# Reading an Antibody Interface on a Cupin Domain

## The starting design and how it sits

The target is a Cupin type-2 domain-containing protein, and the sequence here may be only one domain of it. Cupins are known for a compact barrel of β-strands. The binder is an antibody Fv, a VH domain paired with a VL domain. Every structure and every outcome below is computed; nothing has been measured, so whether any of these designs really binds is unknown.

Target: MEKVNADELEYRNTVSGPKYLFRGPRIDWGLIRFLPGETLGAHKHNQVEETFYFTSGTGLFVADGLEYDIAPGDAFRLEPGEVHDVVNNGDEPLDAVFIKHVYRPDDKVSVEP

Starting design: VH: EVQLVESGGGLVQPGGSLRLSCAASGFTFKYLWMHWVRQAPGKGLEWVASIFPITDRTYYADSVKGRFTISADTSKNTAYLQMNSLRAEDTAVYYCARGSDAVGFLGGMAYWGQGTLVTVSS VL: DIQMTQSPSSLSASVGDRVTITCRASQSINVVVAWYQQKPGKAPKLLIYSNDMLQSGVPSRFSGSRSGTDFTLTISSLQPEDFATYYCQQIYYGEEIIRTFGQGTKVEIK

The predicted pose of the binder on its target:
């Protein structure tokens, strides 16, 4: 059994970006924060299913060129090959849980928006 | 291929106005930060302004507030810098730049144009 | 006020030397730093973003680090193409977003 506490971990950019709670061997997941004006960057996964569950804030979820409003409680599931992005166009931090099934660290492909 | 091309520079008298354009190609910049950075001859880099096009949020250096306006036209994939009340100290090469697509406003300026010269002189 | 102090203003070095350039931010909170290289007559090139993240296509001899308000660019083994001017940029994201360049460091051949 392995225990972590999210408050004892740092976001990649100290105050924003991903914060992995567990990385593999089967599932890769954590918290992610977008400050106002931050984006995830358009990308896809070749073989990985990715889910986002938004816990606070507002923003835009962009999937295959379509924009979807984000509110707390919204969840989005991406099949492999679906191009997506997250944009914080609001005034407050946008927070989510992200889950990648299966762990494949080289599976992410950036896509020009 | 990502390209940024500045235009609109030239010679102008103090108190005059110019409008710079930054034509973007190879990407859609709606979700990407756009910036103007200037460099006076023989001097260092100075940030001028930034815009997040989807929200039209703008930020300016203190040295240009009230005189310069950054804007974006997402339908033309073009950013603009309207420069009013120009002074001799505004003489510089003006670069437009695009932020990284992965980090937003906390990212660095990953793509740069070649610059356009603005000379403010009597 | 939001300021970024870069040192040294210039240095002379030989190929193979370890080179360190430092910037000090005026704030310890809500700050990240990017580093740029500029050659004469050229636009700047991004080297490092978010303090220590290497930009795609940049050689691994470049690295960034942070200790408190001190930010450091290191070139582990200087190459002939690395003679250039280097700038840090503070990105402050408090009440306003302010982007402040350091004064620059010219790295010259000894």
């Amino acid at each position: 059994m392995e225990k972590v506490n999210a408050d004892e971990l740092e976001y990649r950019n100290t105050v924003s970006g991903p914060k992995y709670l567990f990385r593999g061997p089967r599932i890769d997941w954590g918290l992610i924060r977008f400050l106002p004006g931050e984006t995830l960057g358009a990308h896809k996964h070749n073989q990985v299913e990715e889910t986002f569950y938004f816990t606070s804030g507002t923003g835009l979820f962009v999937a295959d060129g379509l924009e979807y409003d984000i509110a707390p409680g919204d969840a989005f599931r991406l099949e492999p090959g679906e191009v997506h992005d997250v944009v914080n166009n609001g005034d407050e931090p946008l927070d989510a849980v992200f889950i990648k099934h299966v762990y494949r660290p080289d599976d992410k492909v950036s896509v020009e928006p | 291929e990502v390209q940024l091309v500045e235009s609109g520079g030239g010679l102008v008298q103090p108190g005059g106005s110019l409008r710079l354009s930054c034509a973007a190609s190879g990407f859609t910049f709606k979700y990407l930060w756009m910036h103007w950075v200037r460099q006076a001859p023989g001097k260092g880099l100075e940030w001028v302004a930034s815009i997040f096009p989807i929200t039209d949020r703008t930020y300016y250096a203190d040295s240009v507030k009230g005189r310069f306006t950054i804007s974006a036209d997402t339908s033309k994939n073009t950013a603009y810098l309207q420069m009013n009340s120009l002074r001799a100290e505004d003489t510089a090469v003006y670069y437009c730049a695009r932020g990284s697509d992965a980090v937003g406003f906390l990212g660095g300026m990953a793509y740069w144009g070649q610059g356009t010269l603005v000379t403010v002189s009597s | 006020d939001i300021q970024m102090t870069q040192s040294p203003s210039s240095l002379s070095a030989s190929v193979g030397d370890r080179v360190t350039i430092t910037c000090r931010a005026s704030q310890s909170i809500n700050v990240v730093v990017a580093w740029y290289q500029q050659k004469p007559g050229k636009a700047p090139k991004l080297l490092i973003y978010s303090n220590d993240m290497l930009q795609s296509g940049v050689p691994s001899r470049f690295s960034g680090s942070r200790s408190g308000t001190d930010f450091t660019l290191t070139i582990s083994s200087l190459q002939p193409e690395d003679f250039a001017t280097y700038y840090c940029q503070q990105i402050y994201y408090g009440e306003e977003i302010i982007r402040t360049f350091g004064q620059g460091t010219k790295v010259e051949i000894k």

Residues are numbered sequentially along each chain, not by an antibody numbering scheme.

VH does most of the work. In CDR-H1, K30 forms a salt bridge with target E67, Y31 lies against target V62, E67 and V87 while hydrogen bonding to E67, and W33 covers target G37 and hydrogen bonds to its backbone. In CDR-H2, F52 sits over target G37 and V87, T55 touches target N89, and R57 pairs with target D91 while also bonding to the backbone of G90. In CDR-H3, R98 forms a salt bridge with target E112, while F105 and L106 lie near target E38. VL helps from the side: S50 hydrogen bonds to target N13, and Y93 rests on target V15 and L35.

Notice how much of the target's contact surface is acidic: E38, E67, D91 and E112. Keep that in mind as you guess each outcome.

## The nonpolar centre: CDR-H2 meets CDR-H3

The first round changes three VH residues, F52L, F105M and L106E. Together they may render the binder far less potent at binding the target than the starting design, by prediction. F52 and F105 both cover target G37, with F105 also reaching L35 and E38, and L106 touches N13 and E38. In the variant, none of the three new side chains has a reliably modelled position. One likely contributor is charge, since L106E brings an acid towards target E38, but the round cannot separate the three changes. The starting design stays the best so far.

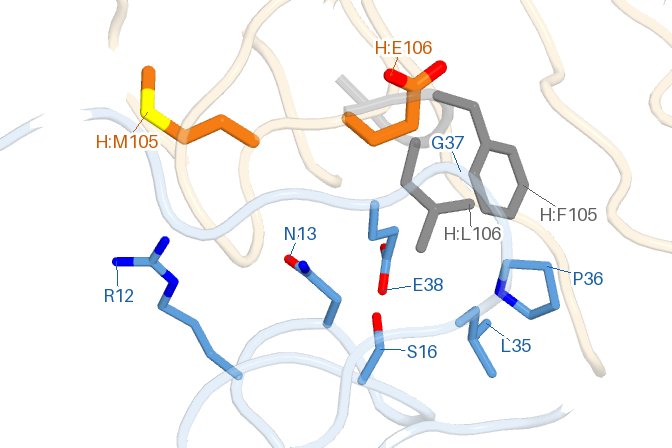
Close-up of VH F105M and L106E near target L35, G37 and E38, with the old side chains in gray, the new ones in orange and the target's residues in blue. Each close-up shows one of several predicted models, with close polar atoms joined by dashes; the discussion ignores those that don't recur across predictions.

## The charged rim: CDR-H1 and CDR-H2

Quick pass on VH G26F, F27S and R57D: the set seems to hurt binding badly, again as a prediction against the starting design. G26 and F27 only skirt target E112, whereas R57 holds both D91 and the backbone of G90. The model places none of the replacements with confidence. R57D probably matters, because it swaps attraction to target D91 for repulsion, though the other two changes may share the blame. None is kept.

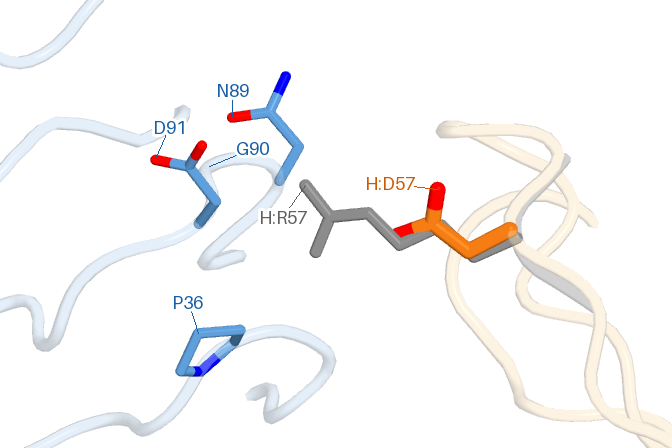
Close-up of VH R57D beside target N89, G90 and D91.

With VH T55Y, R57K and G104F, the binder is expected to bind about as tightly as the starting design. Y55 still touches target N89 and adds P36 and G90. K57 keeps the salt bridge with D91 but loses the bond to the G90 backbone. F104 replaces a glycine that made only slight contact and reaches target G17, P18, I32, F34 and L40, while the backbone bond between D101 and target G41 disappears. The retained positive charge at 57 may help explain why little is lost; why so much added contact brings no predicted gain is not clear. The starting design carries on.

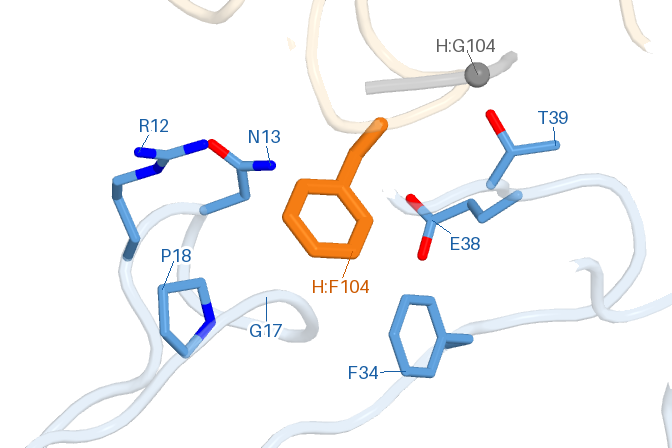
Close-up of VH G104F reaching towards target G17, P18 and F34.

Should VH K30R be made, recognition of the target is predicted to continue essentially unaltered. Lysine and arginine both carry a positive charge, and both form the salt bridge with target E67, which probably accounts for the result. The backbone bond from D101 to target G41 is lost here too, without a visible penalty. The change is not carried forward.

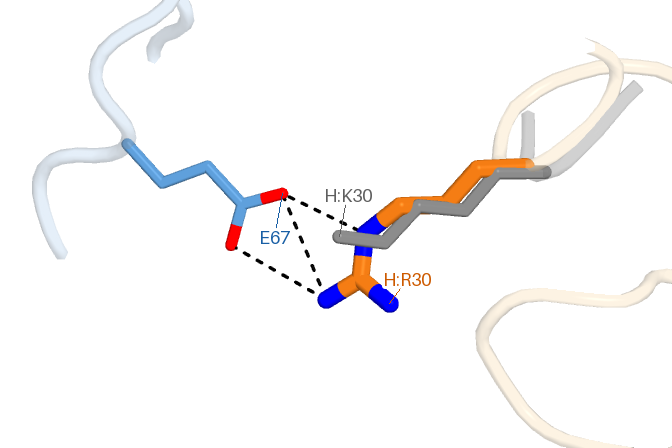
Close-up of VH K30R facing target E67.

## The CDR-H3 loop and CDR-L3

The variant with VH A102G, VL Y92N and VL I97G gains affinity, according to the prediction. The contacts do not explain why. Residue 102 lies close to target T39, L40 and G41 both before and after, and neither VL position steadily touches the target. Some contacts even vanish: the D101 backbone bond to G41, and the contacts of F105 with L35 and E38. The three changes come as a package, so none can be credited alone. All three join the best design so far.

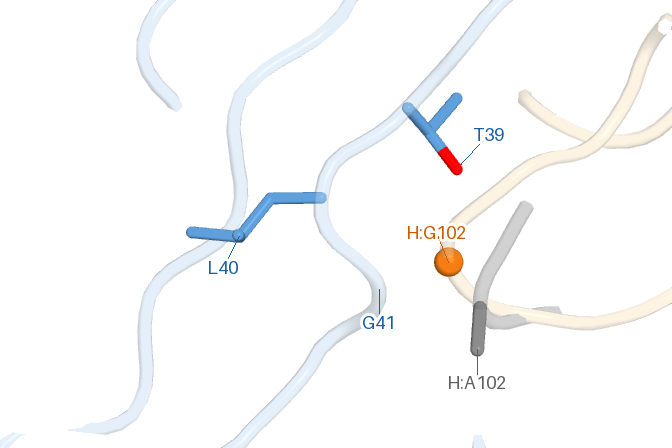
Close-up of VH A102G beside target T39, L40 and G41.

Binding to the target after VH L106P: improved, tentatively, in the model's estimate. This is a single change, so the comparison is clean. Both leucine and proline lie against target E38, so the direct contact hardly differs. Other contacts appear, however: VH Y111 hydrogen bonds to target E112, VL D52 forms a salt bridge with target R12, and VL Y93 reaches E38. These additions may account for the gain. L106P is kept.

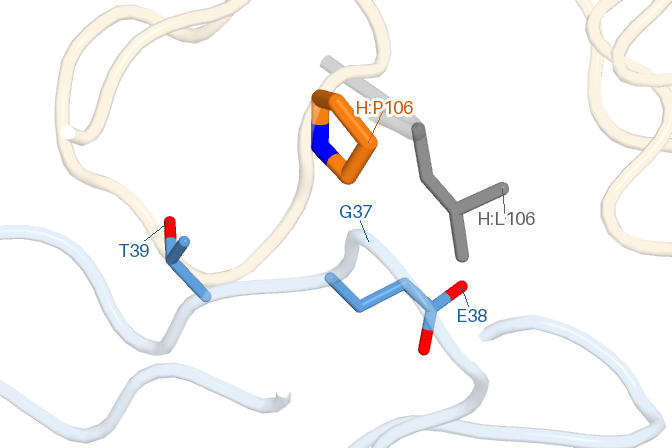
Close-up of VH L106P near target G37, E38 and T39.

## Around target N89, E38 and G41

VH T55N may render the binder about equally potent at binding the target, by prediction, relative to the best design so far. Threonine simply touches target N89; the side chain of asparagine hydrogen bonds to the N89 backbone instead. VH I54 also gains contact with target L60. One polar contact replacing another at this edge may be close to an even trade. T55N is set aside for now.

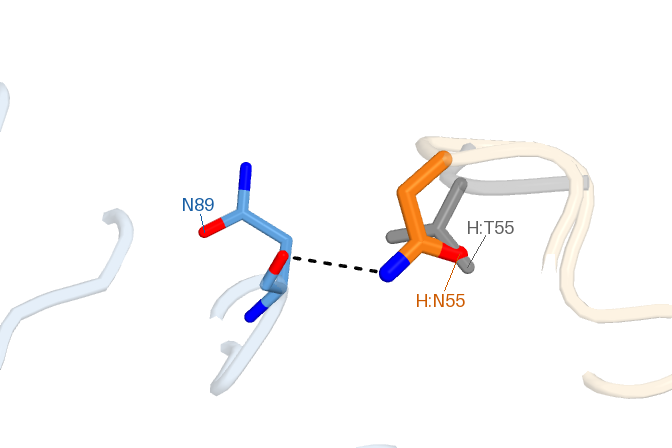
Close-up of VH T55N at target N89.

Quick pass on VH P106D: it seems to hurt binding in the prediction. Proline rests against target E38, while aspartate makes no steady contact with the target at all. Repulsion between two negative charges is the likely reason. P106 stays.

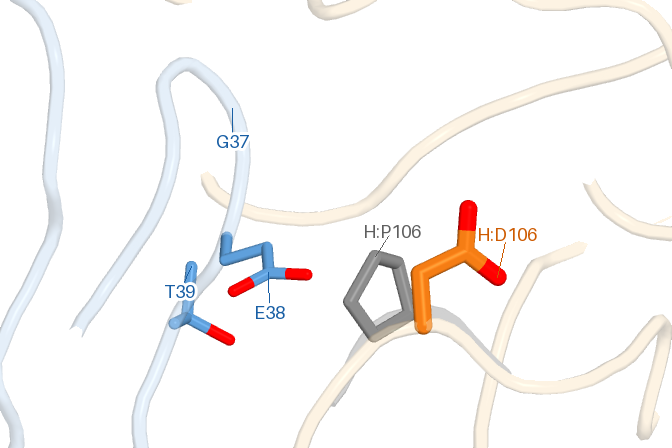
Close-up of VH P106D near target G37, E38 and T39.

With VH K30R, T55N and D101P, the binder is expected to bind more tightly than the best design so far. R30 keeps the salt bridge with target E67, and N55 bonds to the N89 backbone. D101 had come only slightly near target S110, whereas P101 rests on G41. Elsewhere, VH I54 reaches target V87, VH V103 reaches I32 and VL Y93 reaches N13, while VL loses its V32 contact with N13 and its D52 and M53 contacts with R12. K30R and T55N each looked neutral alone, K30R in an earlier background, so D101P or the combination may matter more, but D101P is never tested by itself. All three are carried forward.

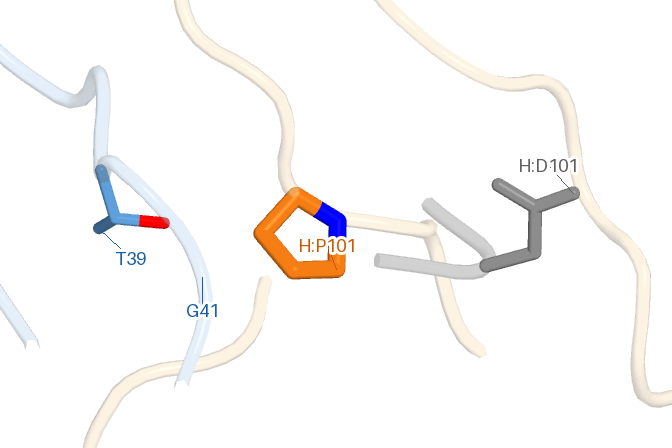
Close-up of VH D101P near target T39 and G41.

## CDR-H1 and its surroundings

Should VH M34Y be made, recognition of the target is predicted to deteriorate. Neither side chain steadily touches the target, so the effect must be indirect. VH L32 loses target P113, I54 loses V87 and V103 loses I32, while VL Y93 gains L35. The larger tyrosine may disturb its neighbours. M34 stays.

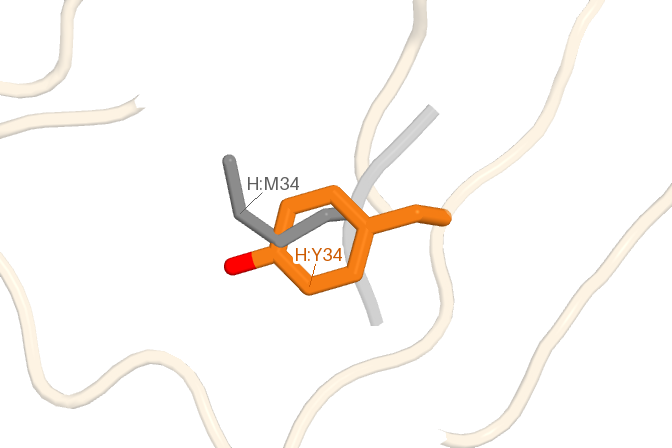
Close-up of VH M34Y, with no target residue near enough to be drawn.

The variant with VH T28N, VH R30K and VL Y93F roughly keeps its affinity, by prediction. The backbone of N28 now bonds to the backbone of target P113, and K30 holds the salt bridge with E67. F93 stays on target V15, exchanging N13 for L35. Contacts of VH I54, V103 and F105 also shift among nearby target residues. Preserving the charge at 30 and the aromatic ring at 93 may explain the small effect. The best design so far does not change.

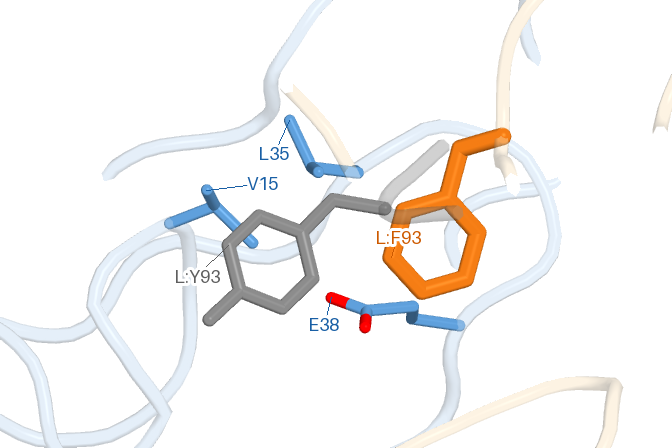
Close-up of VL Y93F near target V15, L35 and E38.

Binding to the target after VH T28H, VH Y31V and VL Y93W: reduced, tentatively, as modelled. H28 gains a hydrogen bond to target E67 as well as contacts with P113. V31, though, keeps only V87, giving up V62, E67 and the hydrogen bond to E67. W93 keeps N13 but loses V15, and VH I54 and V103 lose V87 and I32. Valine has neither an aromatic ring nor a polar group to replace what Y31 offered, a plausible cause within a mixed set. None is kept.

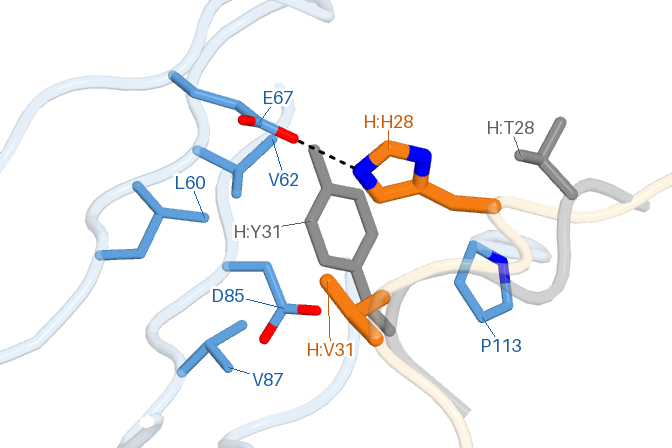
Close-up of VH Y31V and T28H near target V62, E67, V87 and P113.

VH G26N, F27T and R57P may render the binder less potent at binding the target, by prediction. T27 gains a hydrogen bond to target E112, and N26 stays only marginally close to it. P57, however, loses both the salt bridge with D91 and the bond to the G90 backbone. Proline's lack of charge there is a likely part of the loss, although VH L32, I54 and V103 also lose contacts. The best design so far stands.

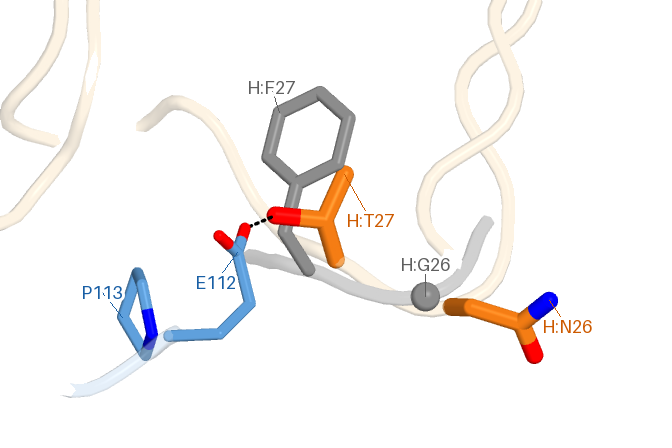
Close-up of VH F27T and G26N beside target E112 and P113.

Quick pass on VH Y31H, F52L and R98A: the set seems to hurt binding badly, as predicted. H31 keeps target V62, V87 and the hydrogen bond to E67. L52 retains G37 but loses T39 and V87, and A98 cannot form the salt bridge with E112. The whole pose shifts, and F105 moves onto target G17, I32 and F34. Loss of the charge at 98 may weigh heavily, but the changes were not separated. None is carried forward.

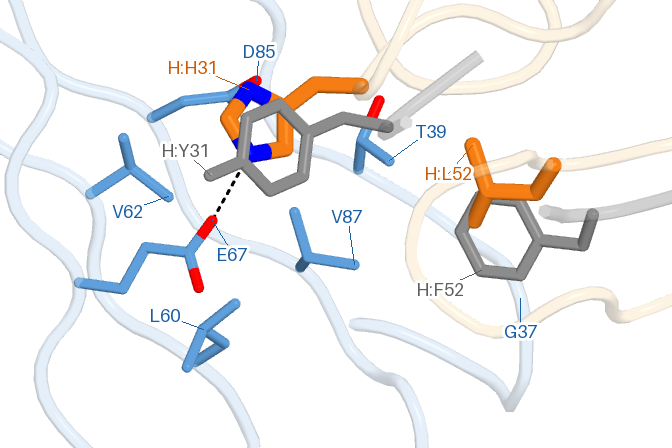
Close-up of VH Y31H and F52L near target G37, V62, E67 and V87.

## The design that comes out ahead

The overall best is the design with VH K30R, T55N, D101P, A102G and L106P, plus VL Y92N and I97G. It is predicted to bind far better than the starting design.

Final design: VH: EVQLVESGGGLVQPGGSLRLSCAASGFTFRYLWMHWVRQAPGKGLEWVASIFPINDRTYYADSVKGRFTISADTSKNTAYLQMNSLRAEDTAVYYCARGSPGVGFPGGMAYWGQGTLVTVSS VL: DIQMTQSPSSLSASVGDRVTITCRASQSINVVVAWYQQKPGKAPKLLIYSNDMLQSGVPSRFSGSRSGTDFTLTISSLQPEDFATYYCQQINYGEEGIRTFGQGTKVEIK

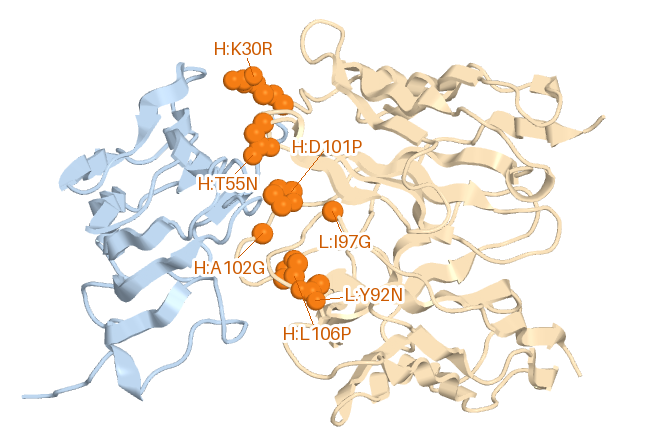
The whole final complex, with the target in pale blue, the binder in pale orange and the side chains that differ from the start as orange spheres.

## What this target wants from a binder

The predictions favor positive charge facing the acidic rim. At VH 30, lysine and arginine serve about equally well against target E67. At VH 57, arginine or lysine suits D91, while both sets that removed the positive charge fared worse. R98 pairs with E112, and the one set lacking it did much worse, though other changes came with it.

Nearer the centre, they favor keeping Y31 and F52, with the caution that their replacements were always tested in groups. W33 also contacts G37 but was never varied. At VL 93, tyrosine or phenylalanine appears suitable; tryptophan appeared only in a weaker set.

At VH 106, a nonpolar residue suits the space beside E38, with proline favored over leucine, and an acid is best avoided. Position 55 looks tolerant. P101 and G102 belong to improved sets, but their separate value is unknown. Finally, M34 shows that a residue away from the target can still matter: the predictions favor leaving it alone.